Interviewer: The target is a DUF6527 family protein from Acinetobacter: MKVQDFDGWYEHKCPGCNELHFIAVDEPFENGQQWTFNRDVNKPTFSPSINIVGKCHYFIKDGFIQYCSDSKHELAGQTIELPDMG

The starting nanobody, numbered sequentially, is: QVQLQESGGGLVQAGSSLRLACAATGSTSSIIIEGWYRQAPGKQRGMVAIISSRGVTEYADSVKGRFTISRDNAKNTVYLQMNSLKPEDTATYYCHAATITPTARPRIQIDYWGQGTQVTVSS

All structures are model-generated, and their binding effects are predicted, not measured.

The first trial changes the binder's I to L at position 32, I to V at 50 and I to Y at 51. What happens?

Designer: I32 rests on target W9 and I50 on target F6 and F22, while I51 grazes F6. Predicted binding is far weaker, so the parent sequence stays. No reliable pose emerges to explain why.

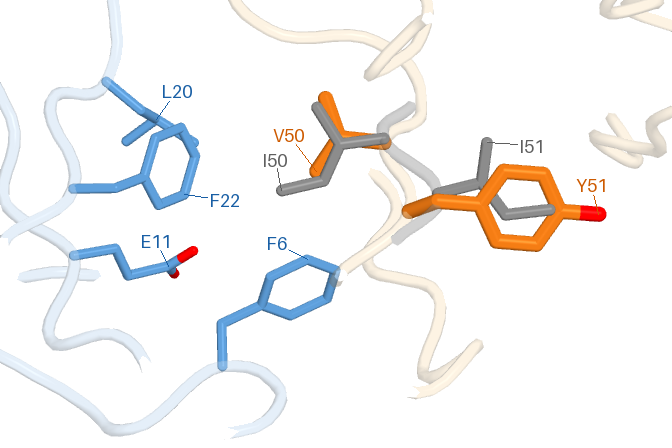
Mutations I to V at 50 and I to Y at 51 are overlaid on the parent's pose, old side chains gray, new orange, and target F6 and F22 blue. These views use one predicted model apiece and draw its polar contacts as dashes; the text counts only contacts that most of the models share.

Interviewer: What about I to Q at 33, R to K at 54 and A to R at 104?

Designer: I33 contacts target F6 and F22, R54 salt-bridges target D7, and A104 brushes target E30. The variant is predicted to bind far worse. Its placement is uncertain, but polar glutamine may suit those aromatic rings poorly.

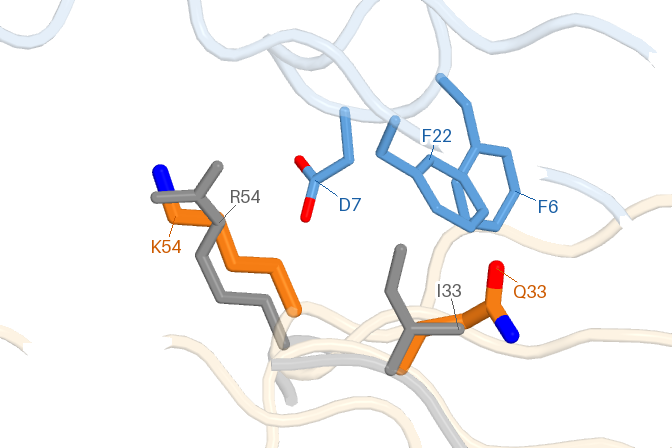
I to Q at 33 and R to K at 54, near target F6, D7 and F22.

Interviewer: And T to D at 57 with R to N at 107?

Designer: T57 grazes target F6, and R107 salt-bridges target E27. Predicted binding is essentially unchanged, so neither mutation is kept. N107 meets target F29 and hydrogen-bonds to W35 and N51, perhaps offsetting the lost bridge.

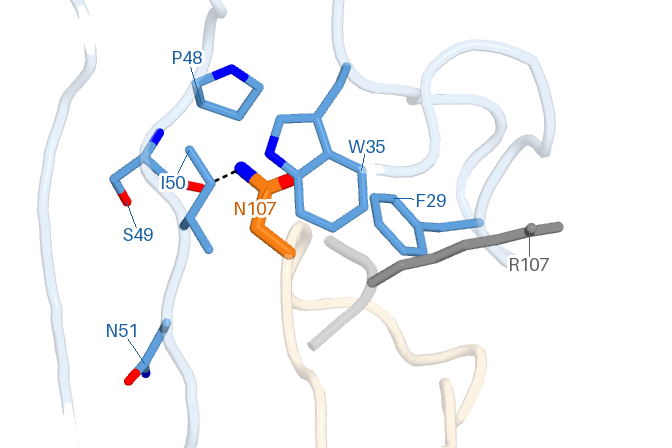
R to N at 107, overlaid on the variant's pose, near target F29, W35 and N51.

Interviewer: I to L at 32 with R to Q at 107?

Designer: These touch target W9 and E27, respectively. Predicted binding is about the same, and the parent sequence stands. L32 retains W9, while Q107 lies against target W35, suggesting the salt bridge is replaceable.

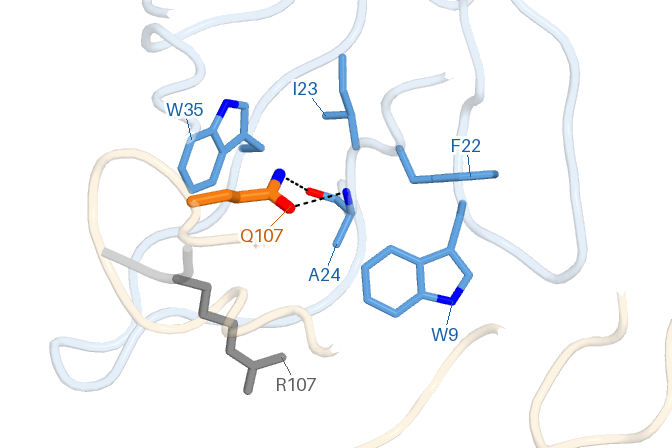
R to Q at 107, overlaid on the variant's pose, near target W35.

Interviewer: E to L at 58 and D to N at 111?

Designer: E58 hydrogen-bonds to target Q4, and D111 salt-bridges target K55. Predicted binding is reduced, with no dependable pose. Both acids sit near target acids, but their bonds may outweigh that repulsion.

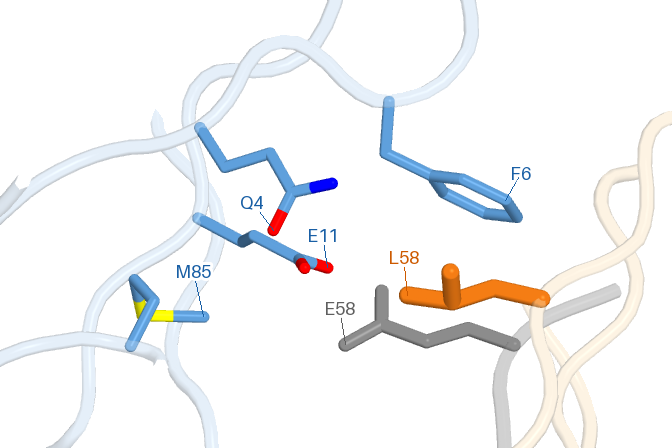
E to L at 58, near target Q4, F6 and E11.

Interviewer: How about I to V at 50 with P to F at 106?

Designer: I50 contacts target F6 and F22, and P106 skims target F29. This variant is less likely to bind, by the model. Its geometry is unresolved, though valine might cover the rings less fully.

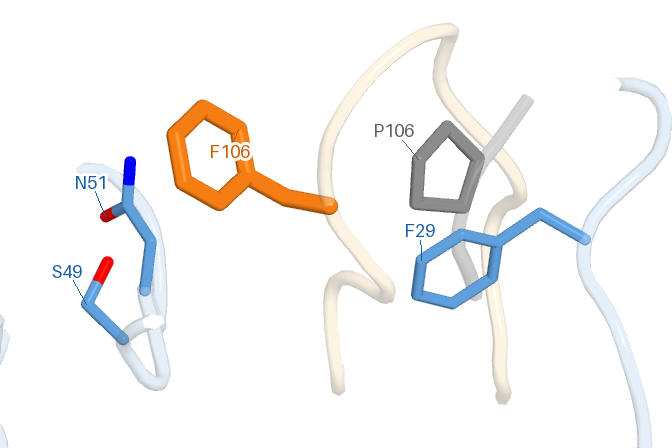
P to F at 106, near target F29 and N51.

Interviewer: I to L at 33, S to I at 52 and A to S at 104?

Designer: I33 sits on target F6 and F22, S52 hydrogen-bonds to target D7, and A104 brushes target E30. Predicted binding is weaker. The pose is unclear, but losing serine's hydroxyl could contribute.

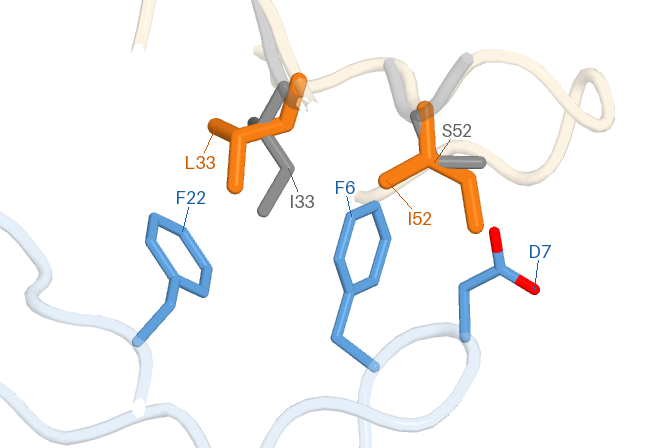
S to I at 52 and I to L at 33, overlaid on the parent's pose, near target F6, D7 and F22.

Interviewer: A to V at 98 and I to Y at 100?

Designer: A98 has no consistent contact, and I100 touches target W9. Predicted binding is improved, making this the parent sequence. V98 reaches target F22, and Y100 spans target W9, A24 and W35. Together, the larger side chains probably bury more hydrophobic surface.

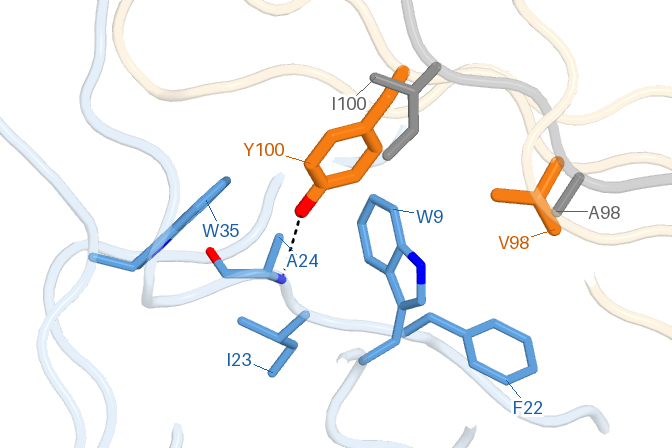
A to V at 98 and I to Y at 100, near target W9, F22 and W35.

Interviewer: What of V to T at 56 and I to T at 108?

Designer: V56 lies against target F6 and D7, and I108 against target V53. Predicted binding holds about level, so neither is adopted. Both threonines preserve the packing, and T56 hydrogen-bonds to D7, but binder R54 loses its salt bridge there, possibly cancelling the gain.

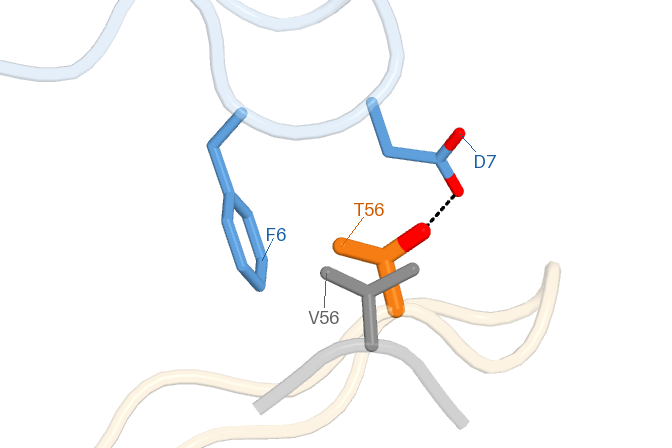
V to T at 56, near target F6 and D7.

Interviewer: I to F at 32, S to R at 53 and A to D at 104?

Designer: Only I32 has a steady partner, target W9. The variant is predicted to bind far better, and all three mutations join the parent sequence. F32 covers target W9, E27 and F29, and binder Y100 gains a hydrogen bond to target Q33. R53 and D104 make no lasting contact, so the broader ring is a plausible cause, though it is not isolated.

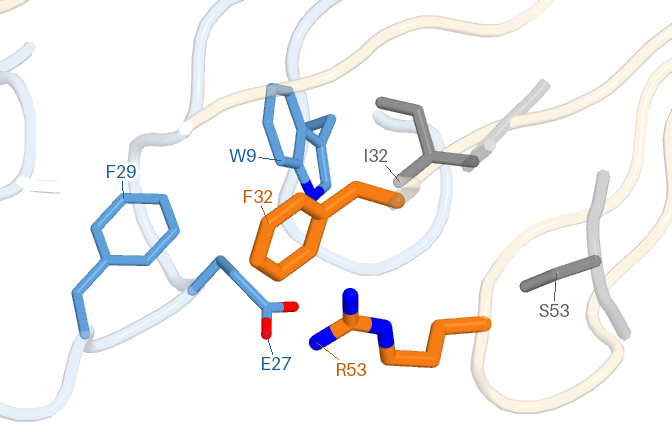
I to F at 32 and S to R at 53, with target W9, E27 and F29.

Interviewer: I to D at 33, E to L at 58 and V to L at 98?

Designer: I33 now contacts target F6, W9 and F22, E58 bonds to target Q4, and V98 touches F22. Predicted binding is greatly reduced. D33 and L98 hardly reach the rings, and the Q4 bond disappears. A charge in this hydrophobic patch is probably costly.

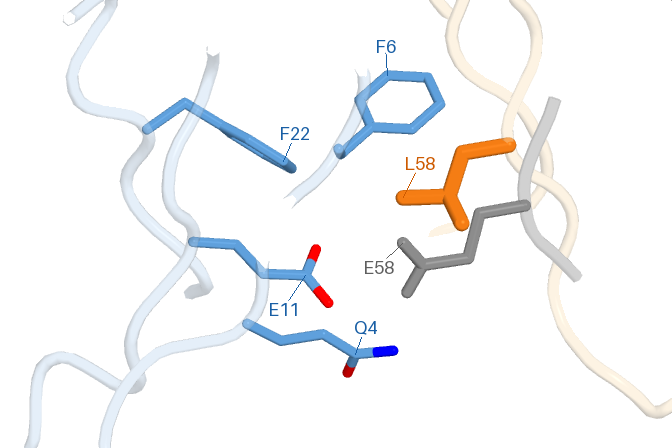
E to L at 58, near target Q4, F6 and F22.

Interviewer: Suppose R to K at 54 accompanies E to L at 58?

Designer: R54 pairs with target D7, and E58 with target Q4. By the model, this is far less likely to bind. K54 salt-bridges target D7 and E27, whereas L58 cannot hydrogen-bond to Q4. That casts suspicion on leucine, although neither mutation appears alone.

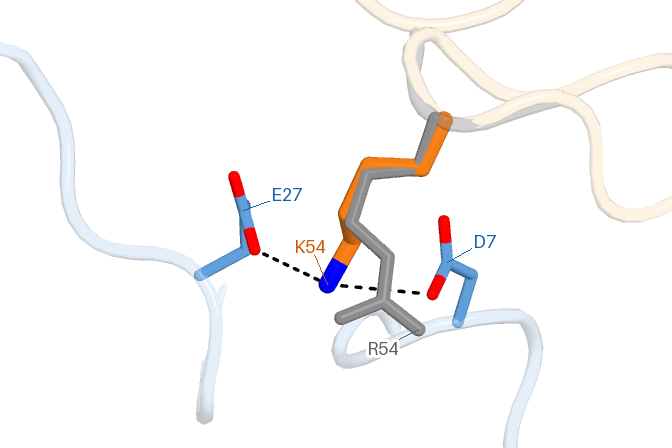
R to K at 54, near target D7 and E27.

Interviewer: P to S at 106 and Q to Y at 109?

Designer: P106 has no stable partner. Q109 touches target I52 and bonds to the target backbone at F22, N51 and V53. Predicted binding is stronger, so both mutations enter the parent sequence. S106 stays free, while Y109 keeps the F22 and V53 bonds and nestles against target F22, I50 and I52. Its ring plausibly adds hydrophobic packing while its hydroxyl serves a polar role.

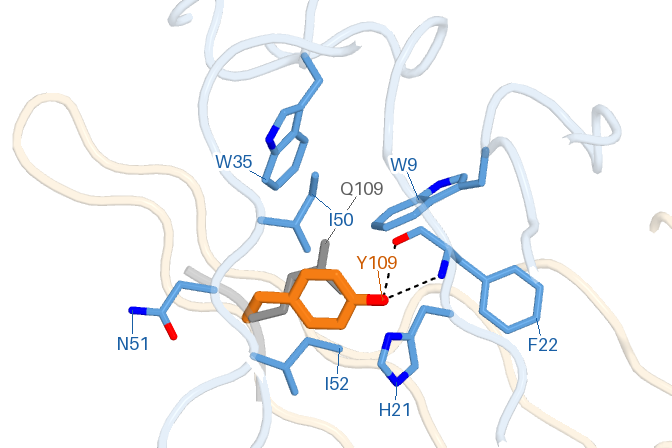
Q to Y at 109, near target F22, I50 and I52.

Interviewer: And I to M at 33 with Y to G at 109?

Designer: I33 covers target F6, W9 and F22, and Y109 makes the contacts just described. Predicted binding is much weaker. The binder shifts, M33 loses F6, and G109 only skims the target, probably leaving the ring's space empty.

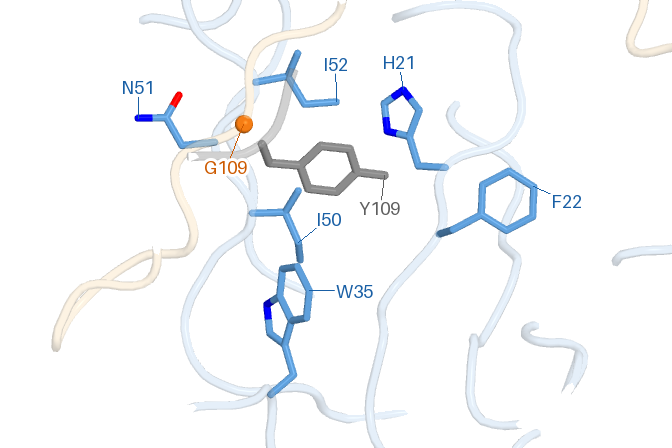
Y to G at 109, near target F22, I50 and I52.

Interviewer: I to L at 50 and D to N at 104?

Designer: Binder I50 rests on target F6 and F22, and D104 grazes target N31 and Q33. Predicted binding is practically unchanged, and the parent sequence remains. Both replacements keep those contacts, presumably because their sizes are similar.

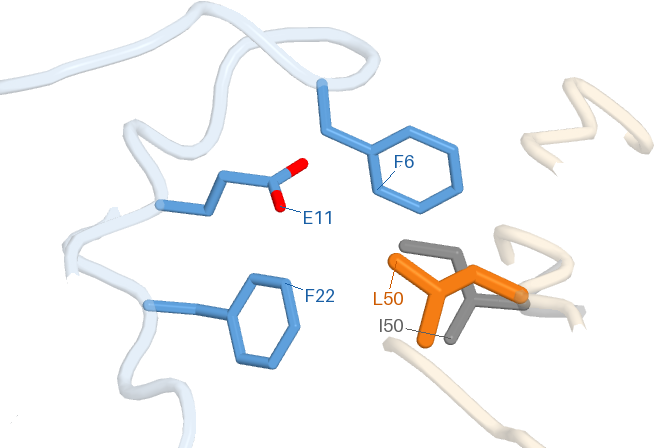
I to L at 50, near target F6 and F22.

Interviewer: I to V at 33, S to M at 52 and I to V at 110?

Designer: I33 contacts target F6, W9 and F22, S52 bonds to target D7, and I110 touches target V53. The variant is predicted to bind much worse. V33 retains only F22, M52 reaches W9 but forfeits the hydrogen bond, and V110 makes only glancing contact. Shorter valines and a bulkier methionine may together spoil the fit.

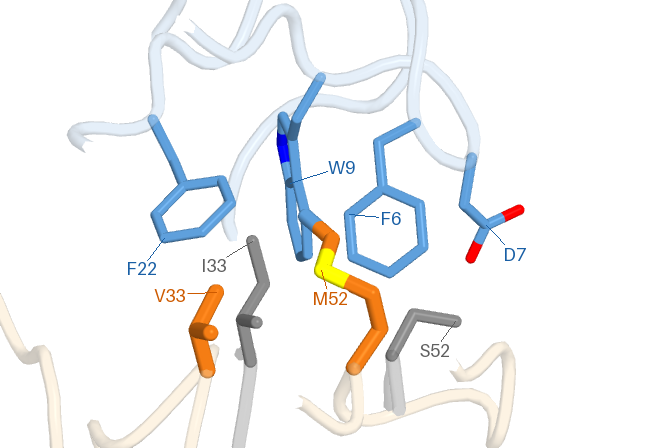
S to M at 52 and I to V at 33, near target F6, D7, W9 and F22.

Interviewer: S to R at 52, D to S at 104 and R to N at 107?

Designer: S52 bonds to target D7, and D104 brushes target N31 and Q33. R107 now hydrogen-bonds to target Q33 and Q34 and lies against W35 and P48. Predicted binding is sharply reduced, without a trustworthy pose. Arginine may crowd position 52, and asparagine at 107, tolerated earlier, may now sacrifice more.

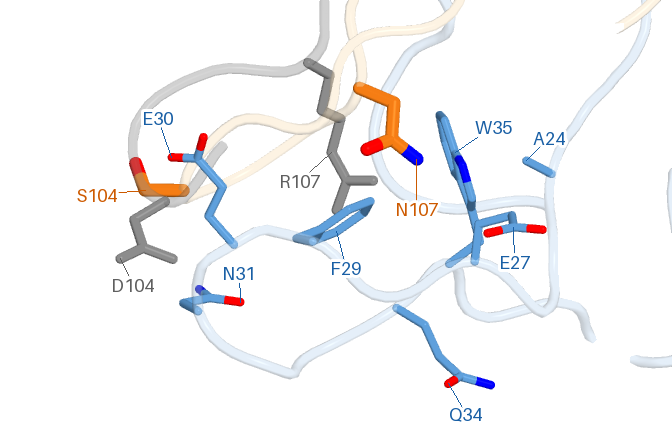
R to N at 107 and D to S at 104, near target N31, Q34 and W35.

Interviewer: V to M at 98 and T to N at 103?

Designer: V98 touches target F22, and T103's backbone bonds to target Q33. The model rates this far less likely to bind. Both contacts vanish, and binder Y100 leaves target W9. Methionine, like leucine earlier, may be too large here.

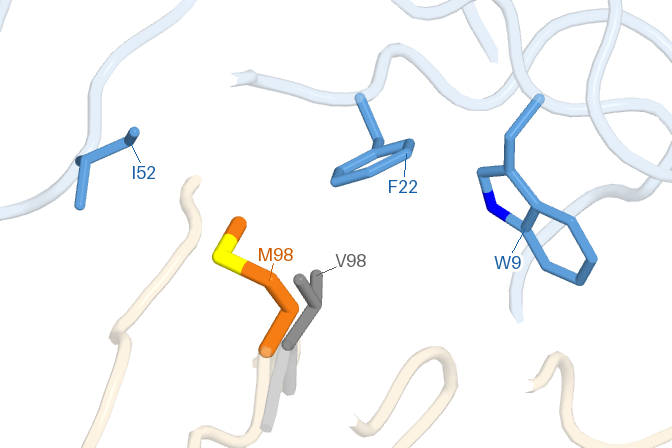
V to M at 98, near target W9, F22 and I52.

Interviewer: Which design comes out best?

Designer: The one carrying F32, R53, V98, Y100, D104, S106 and Y109, predicted to bind far better than the start: QVQLQESGGGLVQAGSSLRLACAATGSTSSIFIEGWYRQAPGKQRGMVAIISRRGVTEYADSVKGRFTISRDNAKNTVYLQMNSLKPEDTATYYCHAVTYTPTDRSRIYIDYWGQGTQVTVSS

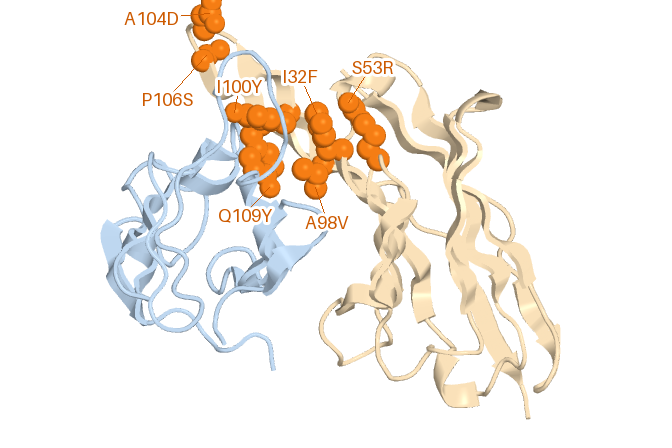
The final complex, target pale blue and binder pale orange, with mutated side chains as orange spheres.

Interviewer: What does this target want from a binder?

Designer: The predictions favor covering its hydrophobic surface with aromatics at binder positions 32 and 100, over target W9 and F29, and at 109, against target F22, I50 and I52. Around target F6 and F22, they favor fitted aliphatic side chains: isoleucine at 33, isoleucine or leucine at 50, and valine at 98.

They also favor keeping the polar links from binder S52 and R54 to target D7, E58 to target Q4, R107 to target Q33, and D111 to target K55. They argue against polar residues at 33, bulk at 52 or 98, leucine at 58 and glycine at 109. Because the mutations come in groups, each single-position preference remains an inference.